# Swapping side chains on a minibinder for a sulfatase-modifying factor-like protein

Our target was a bacterial sulfatase-modifying factor enzyme-like domain-containing protein.

Target sequence: MELHRRPGAGAAPRAGSRKAFRSILAAVEFVGIPAGAFWIGWEDGHPAERPRHKVWLDAFAIARAPVTNAQYALFLDAADVPPPPWWEDPRFADPEQAVVGVNWFEASEYCEWLTSEQAGHFRLPSEAEWEKAARGGLEGARFPWGSERPSVSGFGRPPLAAETPANSWGLAALSGVCHEWCLDWESEDYYATSPERNPPGPPHGSRRVSRGGAWRHQDPWSPVAHRSSLPPALRYSDYGFRVVRLEG

Starting binder sequence: MKVNYEDMSFSMQDAVDIMKDFMEDYKANGGGGDSLDELIKEALEEVLPQIEDLTDEEIELIIRYFKQ

Modelled complex:
Amino acid sequence: MELHRRPGAGAAPRAGSRKAFRSILAAVEFVGIPAGAFWIGWEDGHPAERPRHKVWLDAFAIARAPVTNAQYALFLDAADVPPPPWWEDPRFADPEQAVVGVNWFEASEYCEWLTSEQAGHFRLPSEAEWEKAARGGLEGARFPWGSERPSVSGFGRPPLAAETPANSWGLAALSGVCHEWCLDWESEDYYATSPERNPPGPPHGSRRVSRGGAWRHQDPWSPVAHRSSLPPALRYSDYGFRVVRLEG
Amino acid sequence: MKVNYEDMSFSMQDAVDIMKDFMEDYKANGGGGDSLDELIKEALEEVLPQIEDLTDEEIELIIRYFKQ
Repeated sequence: MELHRRPGAGAAPRAGSRKAFRSILAAVEFVGIPAGAFWIGWEDGHPAERPRHKVWLDAFAIARAPVTNAQYALFLDAADVPPPPWWEDPRFADPEQAVVGVNWFEASEYCEWLTSEQAGHFRLPSEAEWEKAARGGLEGARFPWGSERPSVSGFGRPPLAAETPANSWGLAALSGVCHEWCLDWESEDYYATSPERNPPGPPHGSRRVSRGGAWRHQDPWSPVAHRSSLPPALRYSDYGFRVVRLEG
Repeated sequence: MKVNYEDMSFSMQDAVDIMKDFMEDYKANGGGGDSLDELIKEALEEVLPQIEDLTDEEIELIIRYFKQ
């Protein structure tokens, strides 16, 4: 069986469908993150979050929220790829919920497809890009919005981005919604040897980094510095992603 | 009655392998307070949509495997 490597090789949308298609993608809000240094990690945290250290990042833009089912549906239709395993499960089917059950390769393929459809270059965030955006210019805060833990306990399903606190830069769904894939391979001791500028993660690994925690945990509110990981081929019902945009 | 991994079908072995990874990841990501029964239930919910050819009998054997 041949690999299906021809996104857009299926039927082109009709003119009206292409207009609606472009409207949905054009409506995606991005937040510009200025170039500069920030402190990554948490000195009193897990060993993987230490040492706390300063990194410099070039400017980038990041989506205000994770990719939604409505956005991902455009990709499924255009690329003729199978839907995630939970696509029809009512807990995960709201068009405005984060898409879940995507593996790291599928999330990357979405970003490549988006790059072919829009001006700009789209990809998954690096781990450092995710944390800088999530901190929203706050220094020393435990959570993306500050140090106060919300009083809400377990959700039973991923909340909508609008149902969660936004940080001071207006990014939503940064904690308690879904683990969000990052580019980096995971390594517990990476922070000790991290480059000072645009750290890309280790060159090799077995698990890709994820950030933000997820709805299903008894305490869903993940601290901003918390690092998770998963083998890139696995699909969990609490794993999704958001995109970054470079130049454009 | 003991259930041996080596006697399982390939689909059962795939399910058990994923469930083991899920349970370890769940604990590492702030899981806690869940009974073994609840943890098995959560892990099955992750596996069943991905491995469609498990029979009810095979699912019951997987549950026994983790509880023994």

Nobody measured binding here; every structure and outcome that follows was a computed prediction.

## 1. Q to E at position 50

We began with Q to E at position 50, which was predicted to weaken binding. On the binder's second helix, Q50 had rested against target P85 and W86 and hydrogen-bonded to the backbone of target R235. Glutamate lacks glutamine's hydrogen-bond donor, a possible cause, although the variant could not be placed reliably. The starting design remained the current lead.

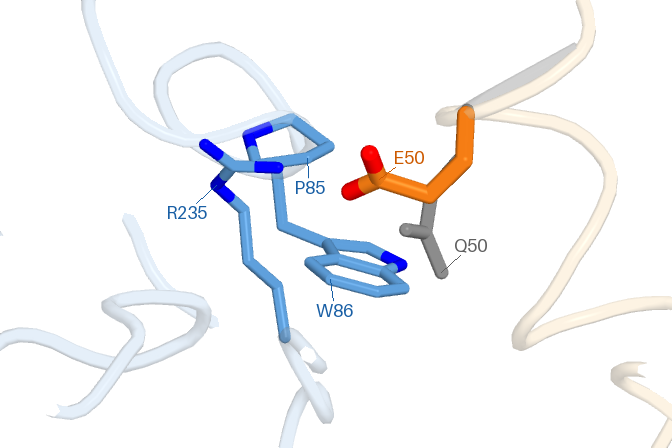
Q to E at position 50, laid onto the earlier design's pose, with the old side chain gray, the new one orange, and target P85, W86 and R235 blue. Here and below, any dashes link polar atoms that lie close in one sampled model; the description keeps to bonds found in a majority of the models.

## 2. D to H at positions 21 and 25

Two swaps on the first helix, D to H at positions 21 and 25, were together predicted to strengthen binding greatly. Binder D21 had only grazed target L234 and Y236, whereas H21 lay against target P231 and L234 and hydrogen-bonded to R207. Position 25 gave up a salt bridge to target R207 and a hydrogen bond to Y236, but nestled against target H179, L230 and Y239, with hydrogen bonds to S228 and Y239. Binder I18 also gained a backbone hydrogen bond to target Y236.

The rings probably covered this surface better than short carboxylates, though neither swap could be credited alone. Both were carried forward in the current lead.

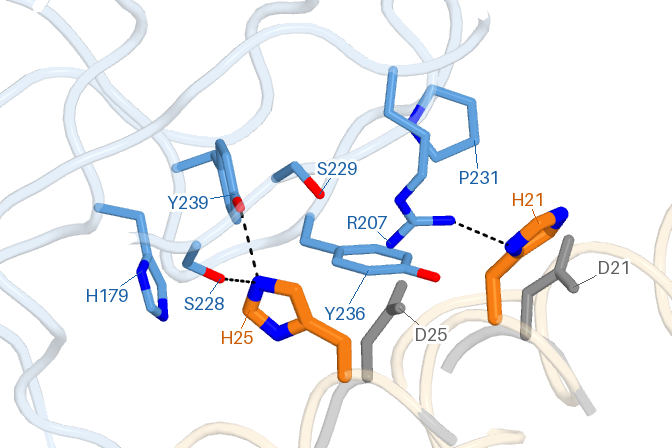
D to H at positions 21 and 25, with target H179, R207, S228, P231, Y236 and Y239.

## 3. Q to M at position 50

Q to M at position 50 was predicted to weaken binding sharply, and was dropped. No trustworthy placement emerged. Like glutamate, methionine cannot donate a side-chain hydrogen bond, which suggested that the amide's link to the backbone of target R235 mattered alongside its contact with P85 and W86.

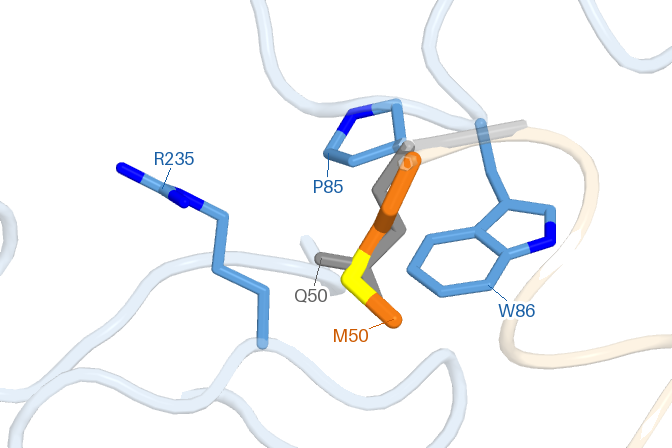
Q to M at position 50, with target P85, W86 and R235.

## 4. H to I at position 21

With H to I at position 21, binding was predicted to weaken greatly, so histidine stayed. The variant's position on the target was uncertain. Isoleucine might have seemed suited to the target's nonpolar P231 and L234, but it could not reproduce histidine's hydrogen bond to target R207. Perhaps this spot needed some polarity too.

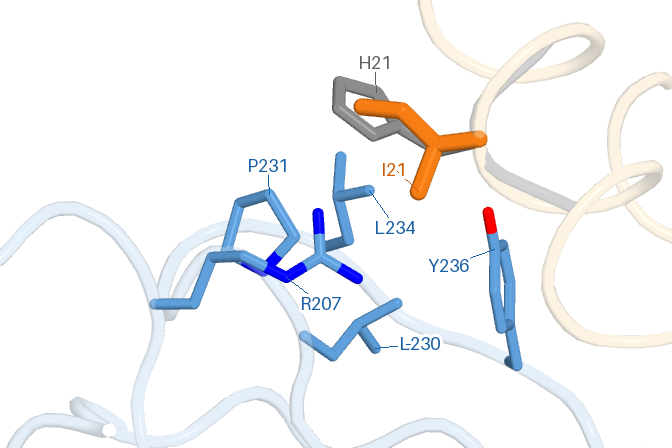
H to I at position 21, laid onto the earlier pose, with target R207, L230, P231, L234 and Y236.

## 5. A to T at position 28

Next came A to T at position 28, predicted to weaken binding and set aside. Late in the binder's first helix, A28 had just brushed target H226, and threonine found no consistent partner. So small a change in contacts did not explain the loss.

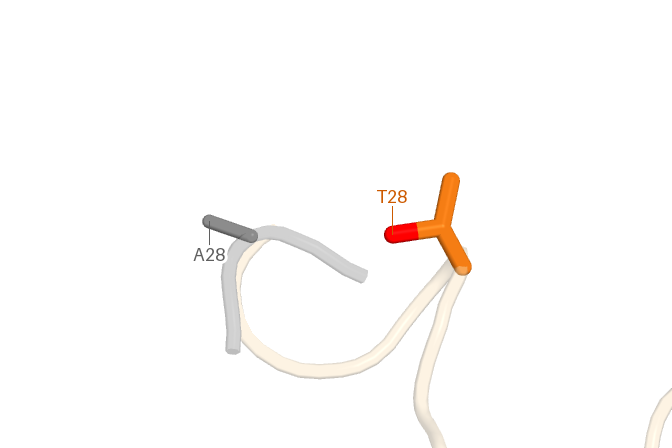
A to T at position 28, with the old binder laid onto the new pose and no target residue near enough to draw.

## 6. F to M at position 22

F to M at position 22 was predicted to weaken binding severely. On the first helix, binder F22 had leaned on target R216 and Y236. Methionine kept the contact and backbone hydrogen bond with Y236 but let go of R216. Binder I18 also lost its hydrogen bond to that tyrosine, although binder H25 now touched it. A flat ring presumably spanned the site better than a flexible chain, and the current lead kept phenylalanine.

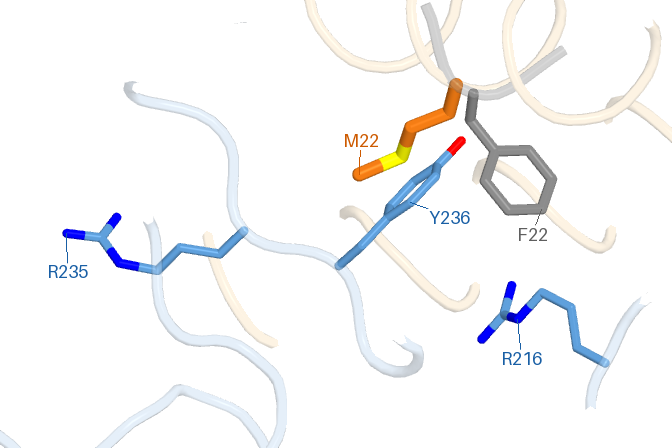
F to M at position 22, with target R216, R235 and Y236.

## 7. F to H at position 22 and A to I at position 28

Combining F to H at position 22 with A to I at position 28 was predicted to weaken binding greatly, and neither was kept. A smaller, more polar ring may have fitted target R216 and Y236 poorly, or a branched side chain may have been awkward near target H226. With paired swaps and no dependable pose, we could not tell.

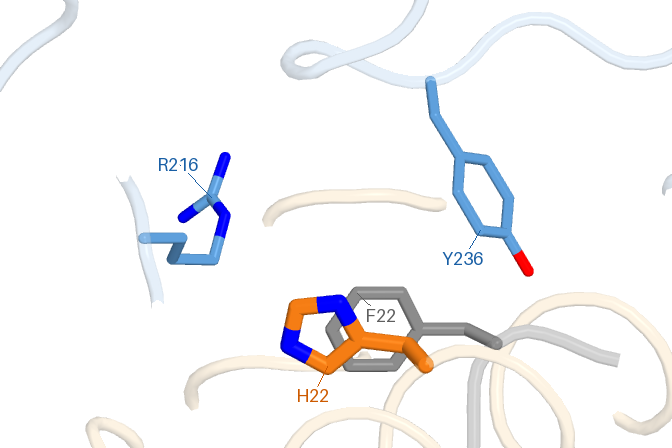
F to H at position 22, with target R216 and Y236.

## 8. I to L at position 18

What about I to L at position 18? It was predicted to weaken binding sharply, leaving the current lead unchanged. Leucine touched target L234, but this first-helix position lost its backbone hydrogen bond to target Y236, and binder H25 lost contact with target L230. Since the two side chains are isomers, shape probably influenced how the helix settled.

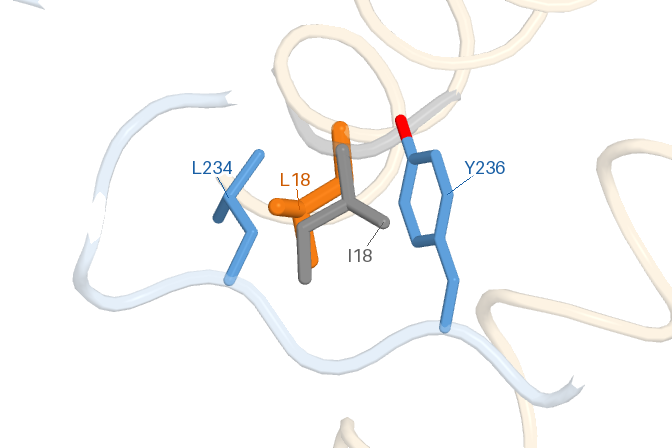
I to L at position 18, with target L234 and Y236.

## 9. A to Y at position 28

A to Y at position 28 was predicted to strengthen binding. Where alanine had hardly reached target H226, tyrosine lay against it and hydrogen-bonded to the backbone of target R227. Elsewhere, binder E46 gained contact with target Y236, while binder N29 lost a backbone hydrogen bond to target H217. A long ring with a polar tip apparently crossed a gap that threonine could not. This variant became the current lead.

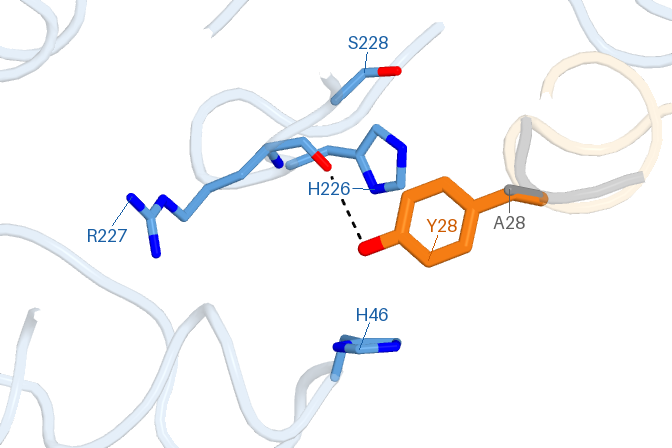
A to Y at position 28, with target H46, H226, R227 and S228.

## 10. H to E at position 21 and E to D at position 46

H to E at position 21, paired with E to D at position 46, was predicted to leave binding about the same. Binder E21 preserved histidine's contacts with target P231 and L234, adding L230 and a salt bridge to R207. On the second helix, binder D46 still touched target W86, paired with R216 and hydrogen-bonded to S237, but it lost its snug fit against R216 and Y236 and sat near the target's negative D238. A gain and a loss may have cancelled. Neither swap was adopted.

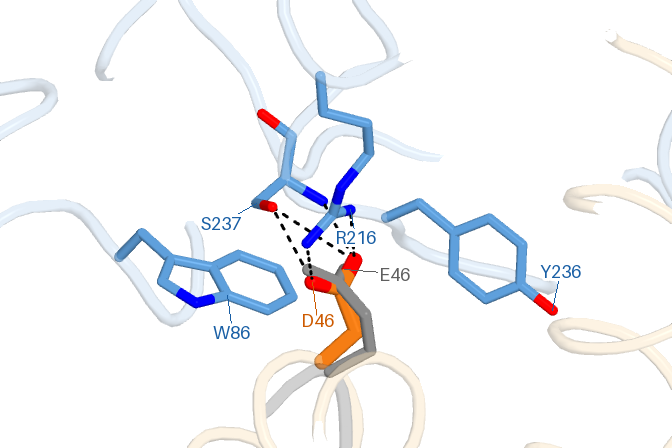
E to D at position 46, with target W86, R216, Y236 and S237.

## 11. Y to M at position 26

Binding was predicted to strengthen with Y to M at position 26. In the current lead, this first-helix tyrosine had only skimmed target R216 and H217; methionine settled against R216, perhaps because it could bend to fit. Next door, binder H25 traded its hydrogen bonds to target S228 and Y239 for one to D238, and gained contact with target H217 and Y236. The benefit may have come partly from that rearrangement. M26 joined the current lead.

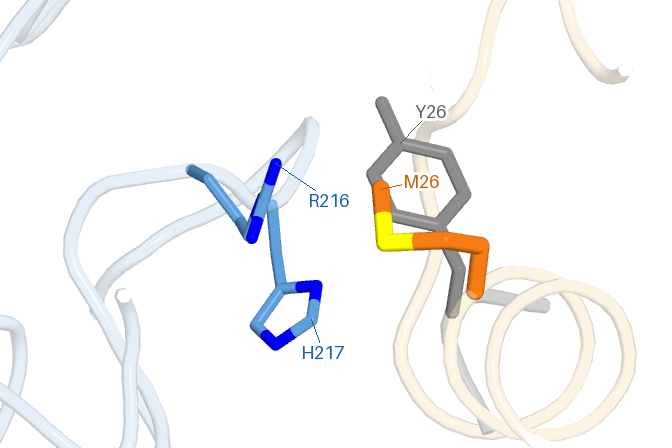
Y to M at position 26, with target R216 and H217.

## 12. G to P at position 31 and E to K at position 42

G to P at position 31 and E to K at position 42 were jointly predicted to weaken binding, and both were discarded. In the binder's loop, position 31 only grazed target Q218 either way, but neighbouring G30 lost its backbone hydrogen bond to target H217. On the second helix, lysine gave up glutamate's salt bridge to target R216 and found no replacement. Binder H21 regained its bond to target R207, while binder H25 fitted less closely against target D238. Either a stiffer loop or the reversed charge could have been responsible.

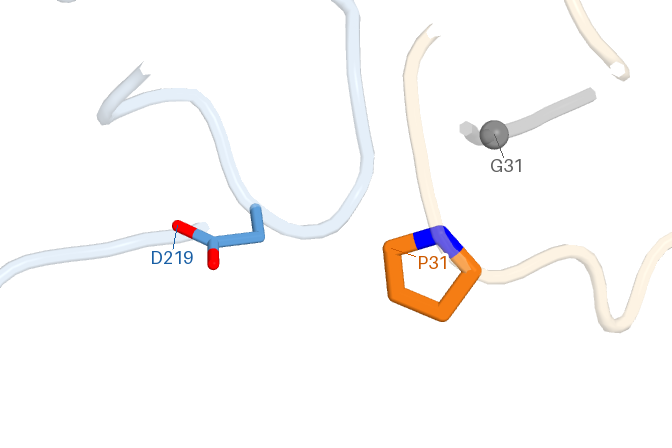
G to P at position 31, with the old binder laid onto the new pose, beside target D219.

## 13. I to F at position 18

The swap of I to F at position 18 was predicted to weaken binding, so isoleucine remained. Phenylalanine still touched target Y236 but, like leucine, lost the backbone hydrogen bond. Binder H25 and Q50 also loosened against target D238 and R235, respectively, hinting that the larger ring had shifted the binder.

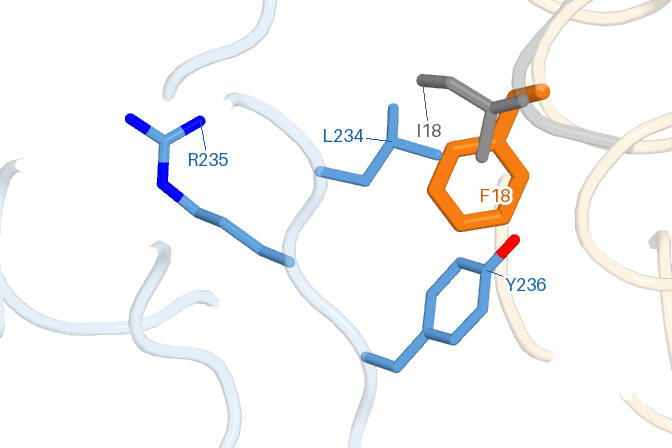
I to F at position 18, with target L234, R235 and Y236.

## 14. Y to R at position 28 and P to E at position 49

A variant with Y to R at position 28 and P to E at position 49 was predicted to weaken binding greatly. Arginine exchanged tyrosine's contacts with target H226, R227 and S228 for a salt bridge to E186 and a hydrogen bond to S229, but came near the target's positive R207. On the second helix, binder E49 kept target W86 and lost P85. Binder I18 and G30 lost contacts too. The new bonds apparently could not offset all this, and the current lead stood.

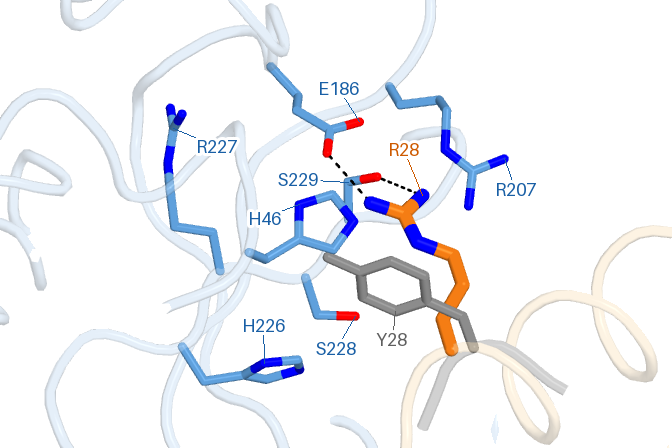
Y to R at position 28, with target E186, R207, H226, R227, S228 and S229.

## 15. I to E at position 18

For I to E at position 18, binding was predicted to weaken severely, and the swap went no further. Isoleucine's close fit and backbone hydrogen bond with target Y236 gave way to glancing contact with target L234 and Y236. Binder H21 also lost target P231, and binder G30 its bond to target H217. A charge was probably unwelcome on this largely nonpolar patch.

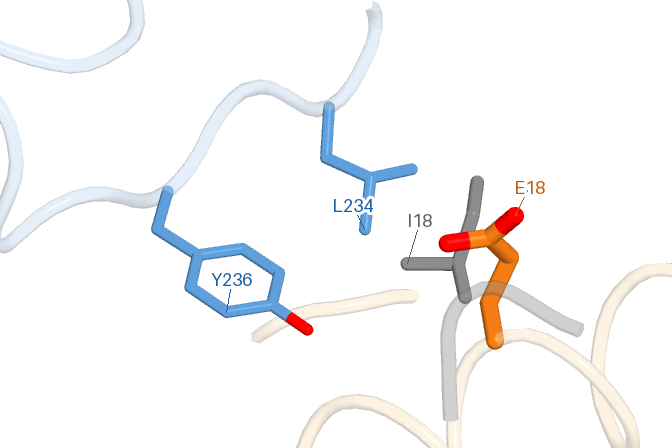
I to E at position 18, with target L234 and Y236.

## 16. F to L at position 22 and H to R at position 25

Together, F to L at position 22 and H to R at position 25 were predicted to weaken binding sharply. Binder F22 had spanned target R216 and Y236, while binder H25 had sat among target H179, H217, Y236, D238 and Y239. Removing both rings may have spoiled that fit, but the modelled complex was too uncertain to show how. The current lead kept both.

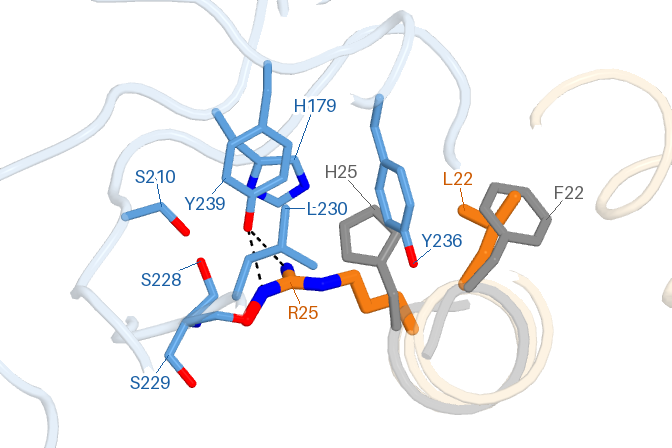
F to L at position 22 and H to R at position 25, with target H179, S228, L230, Y236 and Y239.

## 17. H to W at position 21 and N to T at position 29

H to W at position 21 plus N to T at position 29 was predicted to weaken binding greatly, and was not retained. No convincing arrangement emerged. Tryptophan may have been too bulky beside target P231 and L234. Equally, threonine may have been too short to replace binder N29, which had touched target H179 and H217 and hydrogen-bonded to H226 and S228.

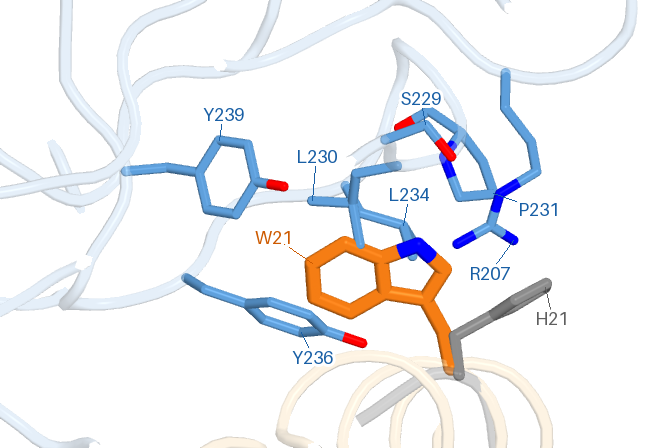
H to W at position 21, laid onto the earlier pose, with target R207, P231, L234, Y236 and Y239.

## 18. E to L at position 46

E to L at position 46 was predicted to weaken binding severely, so glutamate stayed. Leucine still lay against target W86 and Y236 and removed a negative charge near D238, but it forfeited the salt bridge to target R216 and the hydrogen bonds to S237. Binder I18, H25 and Y28 also lost contacts, although H21 regained its bond to target R207. Nonpolar contact alone seemed insufficient here.

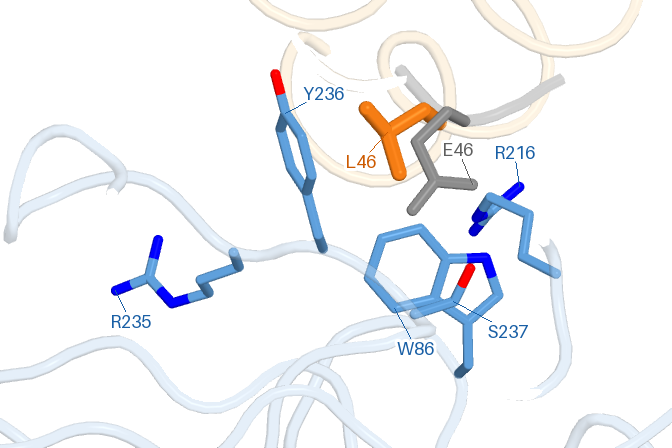
E to L at position 46, with target W86, R216, R235, Y236 and S237.

## What this target wanted from a binder

The best design overall was variant 11, which carried D to H at positions 21 and 25, Y to M at position 26 and A to Y at position 28. Together these swaps were predicted to strengthen binding greatly over the start, and the interface was modelled with confidence.

Final binder sequence: MKVNYEDMSFSMQDAVDIMKHFMEHMKYNGGGGDSLDELIKEALEEVLPQIEDLTDEEIELIIRYFKQ

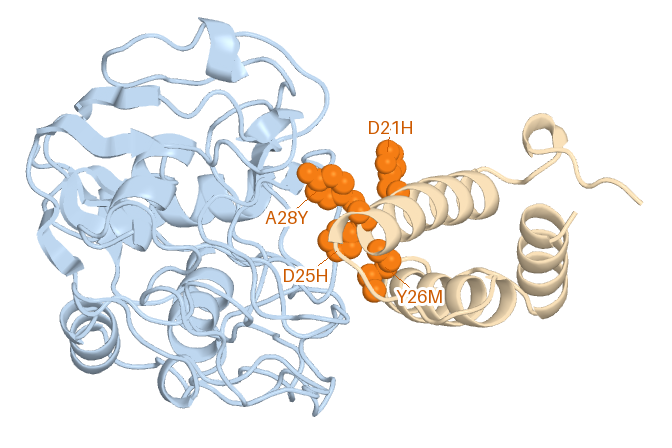
The whole final complex, with the target pale blue, the binder pale orange, and side chains that differ from the start as orange spheres.

So what did the predictions favor on this site, made mostly of loops? Along the binder's first helix, they favored isoleucine at 18 against target Y236, phenylalanine at 22 across target Y236 and R216, and flexible methionine at 26 beside that arginine. They also favored side chains combining close fit with polarity: histidines at 21 and 25, tyrosine at 28 reaching target H226 and R227, and asparagine at 29, although 25 and 29 were never changed alone.

On the second helix, they favored an acid at 46 for target R216 and S237, and glutamine at 50 for the backbone of target R235. Binder E42, paired with target R216, and binder P49, against target P85 and W86, also looked useful, on the weaker evidence of double swaps.

The predictions argued against reshaping position 18, replacing the phenyl ring at 22, putting a short branched side chain at 28, or using purely nonpolar ones at 21, 46 or 50. Above all, they favored a close fit around target R216 and Y236 that preserved the nearby salt bridges and backbone hydrogen bonds.